The starting design was a 74-residue minibinder against the PH domain of human FYVE, RhoGEF and PH domain-containing protein 6.

Target sequence: VFLKEGILMKLSRKVMQPRMFFLFNDALLYTTPVQSGMYKLNNMLSLAGMKVRKPTQEAYQNELKIESVERSFILSASSATERDEWLEAISRAIE

Starting binder: MDPLYARLLERALRAIRRYIAASGSKERAKGLLIPKRGGKPLTEEEAEEEDAQLERQIAERLARPPPPDDDDDD

A model of the two together, with the target as the first chain:
């Protein structure tokens, strides 16, 4: 079941890069927007074992940290409201 | 959210999972193309065309697997 989508900045090898995220009830996908009006799949993460939280130290604004079995990374939203919406949505899907 | 686009996304997830299970590799799935929602709701015909396009991408990859893409973007 699809739950939420949106662009978030993702820290990847010291560079914040825009990614379109798709949240489902049991998975989180992220993709790279391309100029042809498509999204190119980067990864699909299972929500099993995933944790999400606000980082204690923020180098960027409106941060959210994803900790999954496979990958951990930092996201930055365009507003605190958007960050909190994602935190709530992902936390609820993990339950 | 456009309900046909949401359905397309849910089918895309299932198709991607099938491919990963069949190929044994998430890295081979990297680069699959998912359509962006435009400013208009999809028609049923458009949604079916996009479903078919994704299935065609997957079929091509099963027939000729790409090398794994182990980029730092994972």
């Amino acid at each position: 079941v699809f739950l939420k989508e949106g662009i978030l900045m993702k820290l990847s090898r010291k560079v914040m890069q825009p990614r379109m995220f798709f949240l489902f009830n049991d998975a989180l996908l992220y993709t790279t927007p391309v100029q042809s009006g498509m999204y190119k799949l980067n990864n699909m993460l299972s929500l099993a074992g995933m944790k999400v939280r606000k980082p204690t130290q923020e180098a960027y604004q409106n941060e959210l940290k994803i900790e999954s079995v496979e990958r951990s990374f930092i996201l930055s939203a365009s507003s605190a409201t958007e960050r909190d919406e994602w935190l709530e949505a992902i936390s609820r899907a993990i339950e | 959210m456009d309900p046909l686009y949401a359905r397309l996304l849910e089918r895309a997830l299932r198709a991607i999972r099938r491919y990963i299970a069949a190929s044994g590799s998430k890295e081979r799935a990297k680069g699959l193309l998912i359509p962006k929602r435009g400013g208009k709701p999809l028609t049923e015909e458009e949604a079916e065309e996009e479903d078919a396009q994704l299935e065609r991408q997957i079929a091509e990859r099963l027939a000729r697997p790409p090398p794994p893409d182990d980029d730092d973007d994972d």

All structures and binding effects described here were computed, and none were measured.

The binder's first helix laid Leu9, Leu13 and Ile16 on a hydrophobic surface that included target Phe2, Phe22, Phe24, Leu41 and Met44. Binder residues 31 to 35 formed a strand, hydrogen bonded through its backbone to target Tyr39 and Leu41. The loop between helix and strand lay against target residues 42 to 44, and the binder's acidic C-terminal tail reached target Arg19 and Arg71. Each mutant was compared with the working design, meaning the best sequence up to that point.

## E10N

Glu10, in the binder's first helix, rested against target Val1, Phe2 and Phe24 and hydrogen bonded to the Phe2 backbone. Changing it to asparagine was predicted to improve binding, and the mutant became the working design. Asn10 no longer reached Phe24 but kept the other contacts, including the hydrogen bond. A short, neutral amide probably suited the edge of this hydrophobic patch better than a carboxylate, which is costly to remove from water.

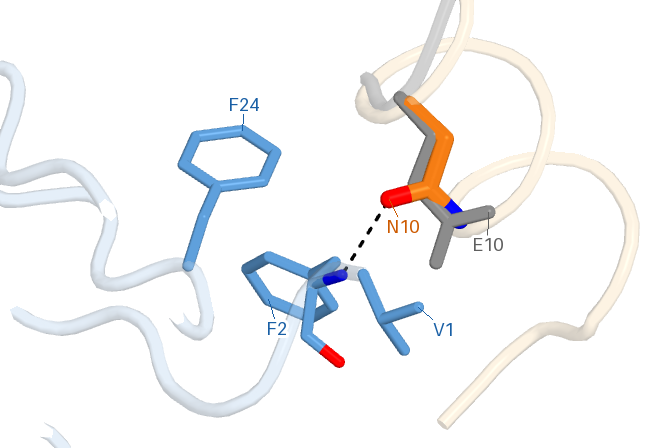
E10N beside target Val1, Phe2 and Phe24, with the old side chain in gray, the new one in orange and target residues in blue. Only one of the repeated predictions is pictured each time, with dashes for its possible hydrogen bonds; the text goes by what most predictions agree on, which may be fewer bonds.

## K26G

The binder's loop residue Lys26 formed a salt bridge with target Glu70 and hydrogen bonds to target Asn43 and the Met44 backbone. With glycine here, computed binding went down. Gly26 made no lasting contact with the target, so the loss of the lysine's polar network was the likely cause.

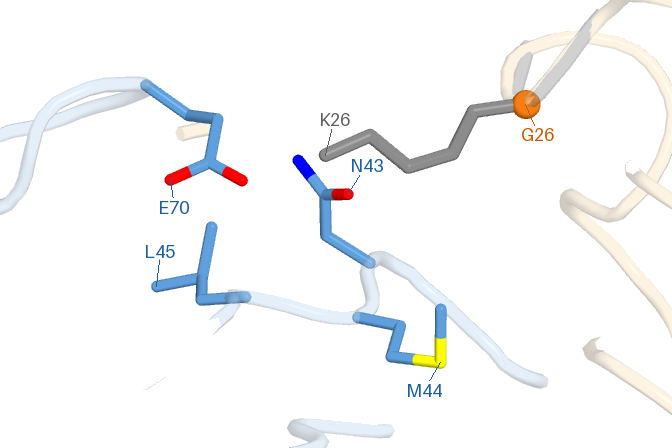
K26G with target Asn43, Met44, Leu45 and Glu70.

## D74E

In the working design, the binder's terminal Asp74 only grazed target Leu11, Ser72 and Phe73. The glutamate mutant was expected to be a weaker binder. Glu74 carried the same charge and made similarly faint contact, now with target Ser12 and Arg13, so the contacts did not explain the result.

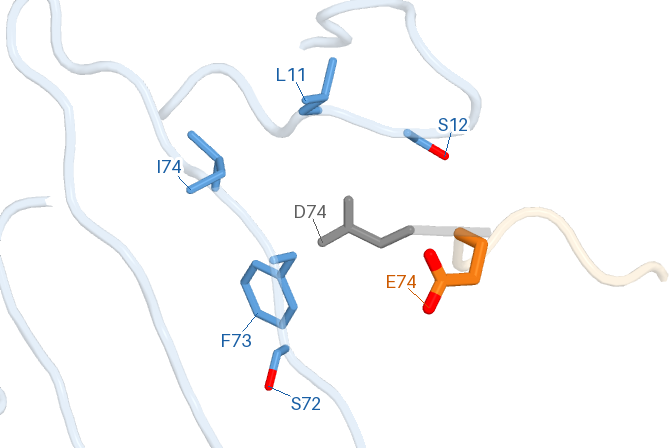
D74E with target Leu11, Ser12, Ser72 and Phe73.

## L9V

Binder Leu9 sat against the aromatic cluster of target Phe2, Phe22 and Phe24. Substituting valine was predicted to destabilize the complex. Val9 touched the same rings, but being shorter and beta-branched, it probably filled the space less well and suited the helix less. Nearby contacts shifted too: binder Tyr5 gained target Phe2 and Glu5, while binder Leu13 lost target Ala27 and binder Arg37 lost a salt bridge to target Glu5.

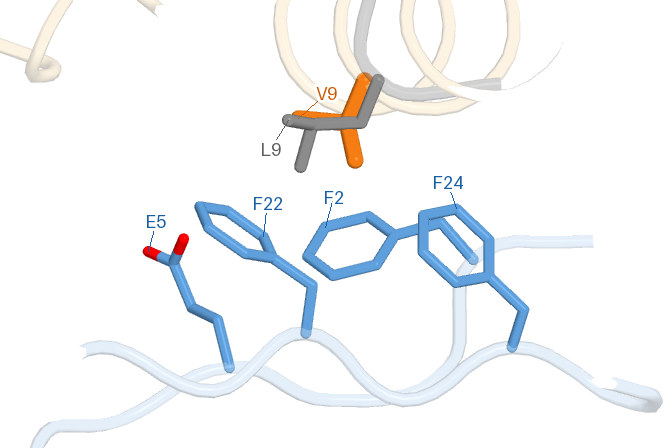
L9V with target Phe2, Glu5, Phe22 and Phe24.

## K36A

Just past the binder's strand, Lys36 lay against target Gly37 and Tyr39 and made a backbone hydrogen bond with Gly37. Trimming it to alanine was predicted to be harmless, though with no gain it was not carried forward. Ala36 touched target Phe22 and Tyr39 and lacked the hydrogen bond. Binder Tyr5 again picked up target Phe2 and Glu5, while binder Leu13 and Arg37 lost target Met44 and Glu5, respectively. Either the lysine contributed little or these changes balanced out.

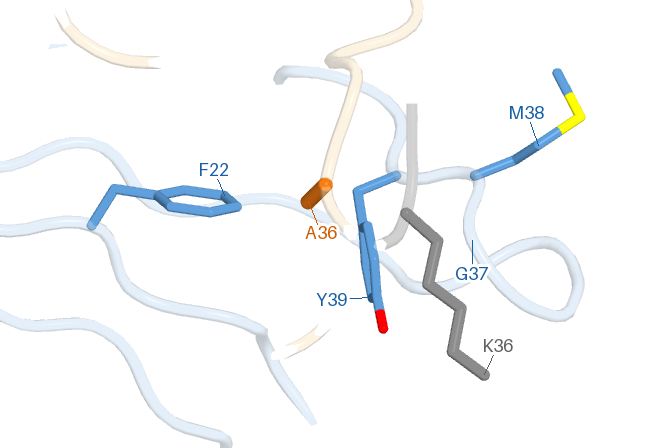
K36A with target Phe22, Gly37, Met38 and Tyr39.

## D71T

Asp71, in the binder's tail, made only glancing contact with target Arg13. Threonine left computed binding about where it was, and the working design kept aspartate. Thr71 had no consistent partner, although binder Asp73 gained a hydrogen bond to target Asn42. The charge at position 71 seemed dispensable in this background.

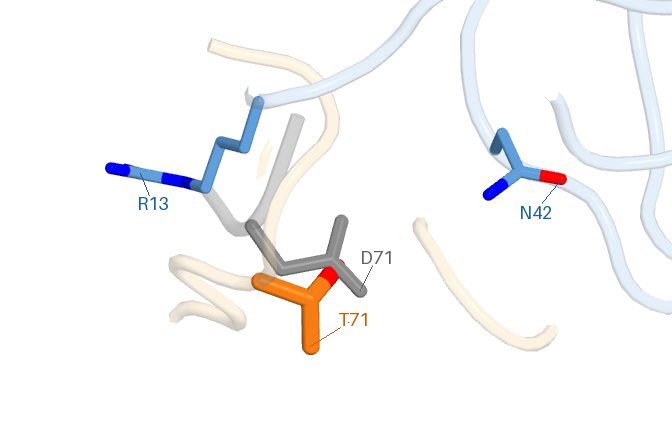
D71T with target Arg13 and Asn42.

## K30G

Binder Lys30, immediately before the strand, leaned on target Asn42 and sat near the like charge of target Arg71. The glycine substitution was predicted to impair binding. Gly30 merely brushed target Leu41. Elsewhere, binder Asp74 gained a salt bridge to target Lys10, and binder Arg37 lost its bridge to target Glu5. Lost packing or a more flexible loop may have outweighed any relief from charge repulsion.

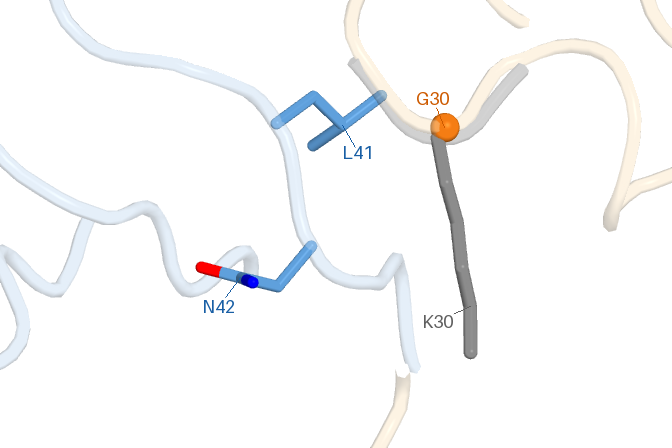
K30G with target Leu41 and Asn42.

## D73W

Binder Asp73 touched target Arg13 and made a backbone hydrogen bond to target Ser12. A tryptophan here was expected to bind about equally well, and it was not adopted. Trp73 gave up those contacts and lay against target Arg71. Such an easy exchange of partners suggested that the tail could settle in several comparable ways.

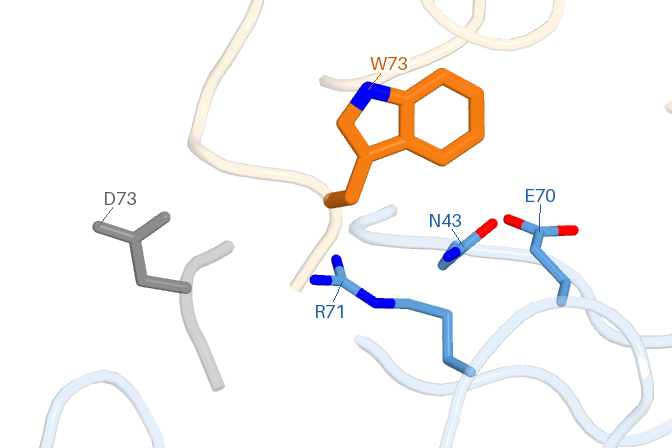
D73W with target Asn43, Glu70 and Arg71, with the old binder overlaid on the new pose.

## K26E

This substitution reversed the charge of binder Lys26, the partner of target Asn43, Met44 and Glu70. It was predicted to be harmful. Glu26 held none of those contacts, and binder Leu13 also slipped off target Ala27 and Met44. A carboxylate cannot donate the lysine's hydrogen bonds and would be repelled by target Glu70. Together with K26G, this pointed to a need for a positively charged donor here.

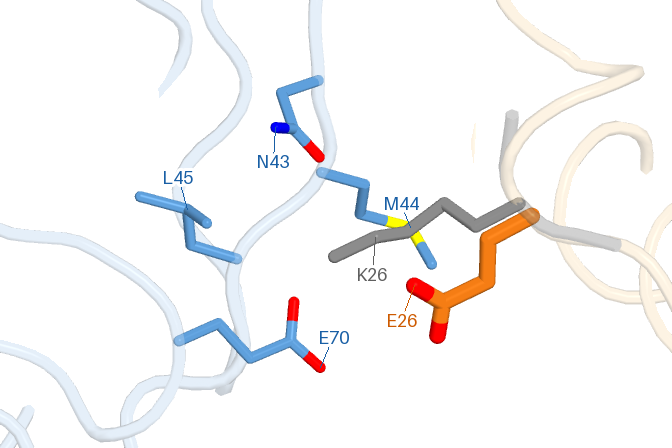
K26E with target Asn43, Met44, Leu45 and Glu70.

## I20Y

Ile20, in the binder's first helix, had only marginal contact with target Met44. On replacement with tyrosine, computed binding went down sharply. Tyr20 made no persistent contact with the target, so the interface contacts did not account for so large a drop. One possibility was that isoleucine supported the binder's own packing in a way that the bulkier ring could not.

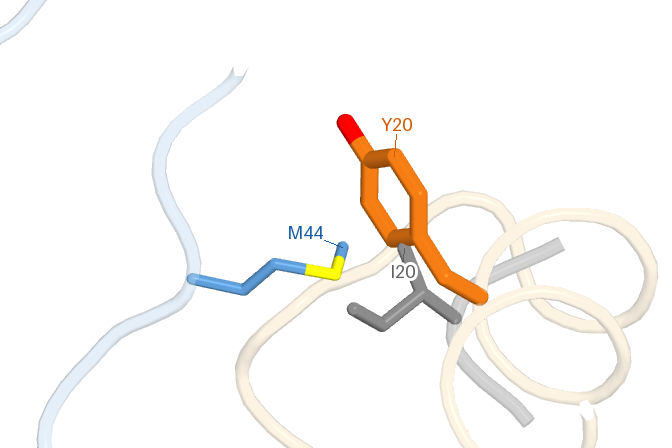
I20Y with target Met44.

## R17E

On the same helix, binder Arg17 formed a salt bridge with target Asp26 and lay along target Met44. The change to glutamate was predicted to destabilize the complex. Glu17 still touched Met44 but put a negative charge beside Asp26, probably turning attraction into repulsion. Binder Leu13 also lost target Ala27, and binder Arg37 lost its salt bridge to target Glu5.

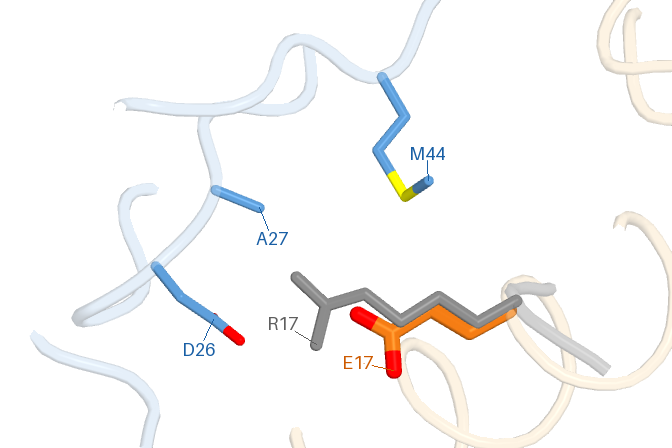
R17E with target Asp26, Ala27 and Met44.

## L13V

Binder Leu13 nestled among target Phe24, Ala27 and Met44. With valine in its place, the mutant was expected to be a weaker binder. Val13 kept target Phe24 and touched target Leu29, but no longer reached Ala27 or Met44. As at position 9, leucine's greater size and stronger helix preference were plausible reasons for the difference.

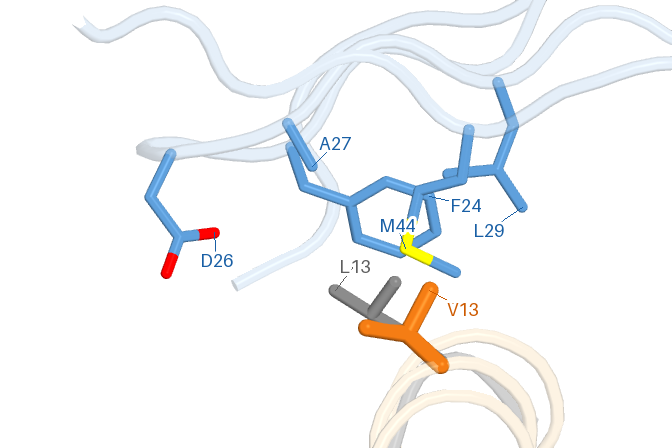
L13V with target Phe24, Ala27, Leu29 and Met44.

## D72P

In the binder's tail, Asp72 made a backbone hydrogen bond to target Arg71. Proline was predicted to stabilize the complex, and the working design became E10N/D72P. Pro72 kept that bond, while binder Asp74 gained a hydrogen bond to target Asn42 and a backbone hydrogen bond to target Arg71. Proline restricts the backbone and may have held the tail in a shape suited to these contacts. The predicted gain came even though binder Leu13 lost touch with target Ala27 and Met44, suggesting that those particular contacts were not essential.

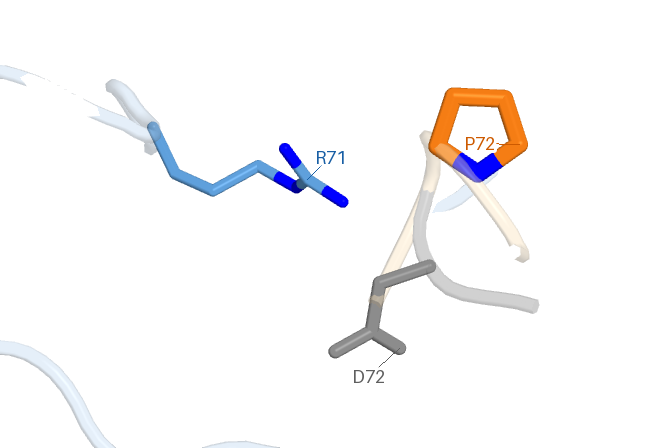
D72P with target Arg71, with the old binder overlaid on the new pose.

## D70P

Binder Asp70, slightly earlier in the tail, had no regular contact with the target. Proline here made little difference to computed binding and was not kept. Pro70 likewise found no partner, although binder Leu13 regained target Ala27 and binder Asp73 gained a hydrogen bond to target Ser12. Any benefit from stiffening the tail apparently depended on the position.

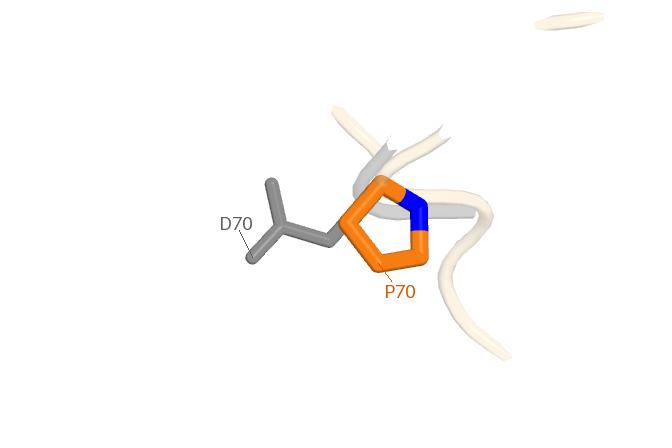
D70P, with no target residue near enough to be drawn.

## K36W

Binder Lys36, still resting on target Gly37 and Tyr39, was this time replaced with tryptophan. The substitution was predicted to be harmless but no improvement, so lysine stayed. Trp36 lay against target Phe22 and Tyr39 and preserved the backbone bond to target Gly37. Binder Tyr5 also gained contact with target Glu5, and binder Asp74 a salt bridge to target Lys10. With alanine, lysine and tryptophan all performing alike, the side chain here seemed to matter little.

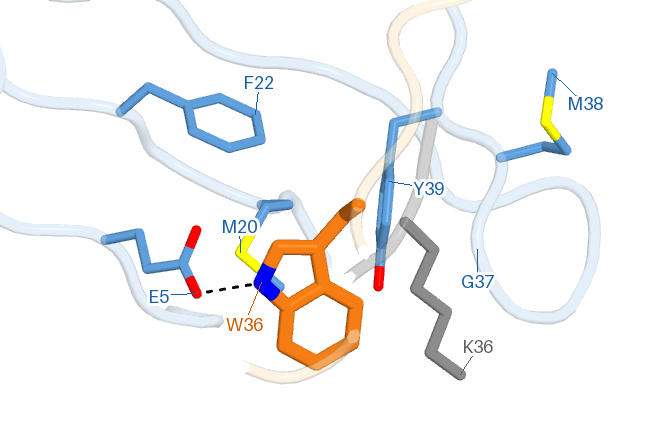
K36W with target Phe22, Gly37, Met38 and Tyr39.

## K30Y

In this working design, binder Lys30 rested against target Asn42. Tyrosine was predicted to impair binding. Tyr30 kept that contact and added packing and a hydrogen bond with target Asn43, so the contacts alone gave no reason for the decline. Since glycine was also unfavorable, the site may have suited a long, flexible side chain better than either a rigid ring or none at all.

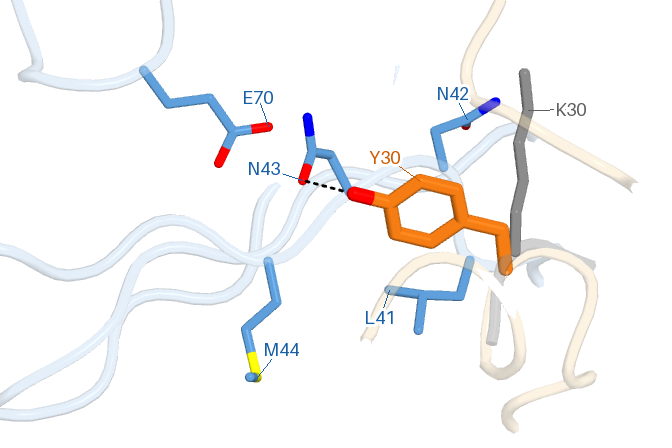
K30Y with target Leu41, Asn42, Asn43 and Met44.

## N10R

Binder Asn10 touched target Val1 and Phe2 and hydrogen bonded to the Phe2 backbone. Computed binding went down when it became arginine, so asparagine was retained. Arg10 lost the hydrogen bond and only skimmed target Val1, Phe2 and Phe24. Both longer, charged residues at this position fared worse than asparagine, consistent with a preference for a compact, neutral hydrogen-bonding group.

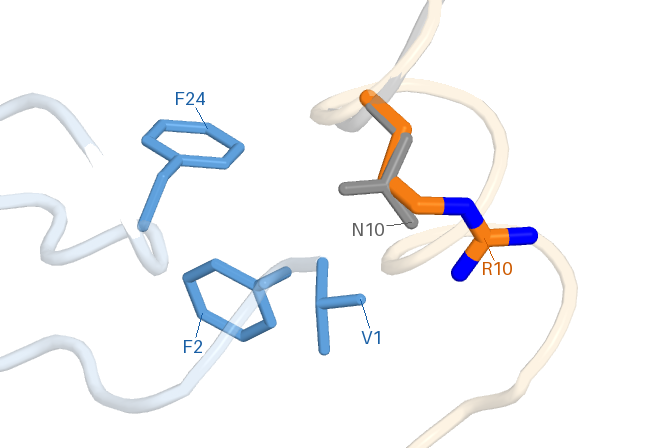
N10R with target Val1, Phe2 and Phe24.

## The final design and what the target favored

The best design overall was E10N/D72P. It was expected to be a much stronger binder than the starting design, and its interface was modelled with confidence.

Final binder: MDPLYARLLNRALRAIRRYIAASGSKERAKGLLIPKRGGKPLTEEEAEEEDAQLERQIAERLARPPPPDDDPDD

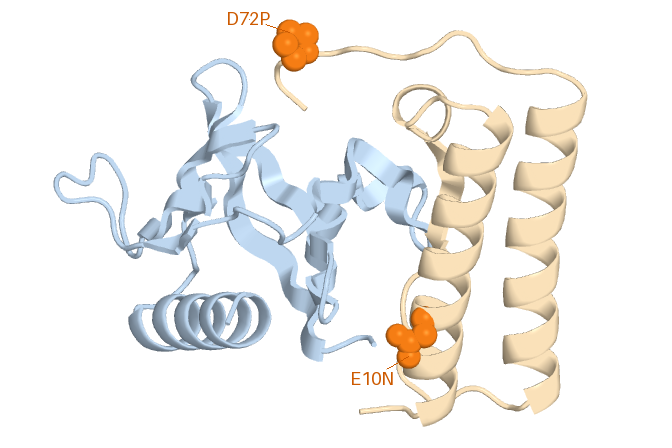
The whole final complex, with the target in pale blue, the binder in pale orange and the E10N/D72P side chains as orange spheres.

The predictions favored a helix with leucines at binder positions 9 and 13 against the target's phenylalanine cluster, and a small neutral amide at position 10 bonding to the backbone of target Phe2. They also favored positive charges facing the target's acids, with binder Arg17 at target Asp26 and binder Lys26 at target Glu70. The binder's strand pairing with target Tyr39 and Leu41, and the packing of binder Ile16 on Leu41, were present in both the starting and final designs, but no substitution tested them.

In the binder's tail, the predictions favored proline at 72, with the neighboring aspartates reaching target Lys10, Arg13, Asn42 and Arg71. Binder positions 36, 70, 71 and 73 tolerated the substitutions tried. The binder changes to avoid, on these predictions, were valine at 9 or 13, a long charged residue at 10, charge reversal at 17 or 26, glycine at 26 or 30, tyrosine at 30 and glutamate at 74. The largest predicted penalty came from replacing Ile20 with tyrosine, so that isoleucine was worth keeping even though it hardly met the target.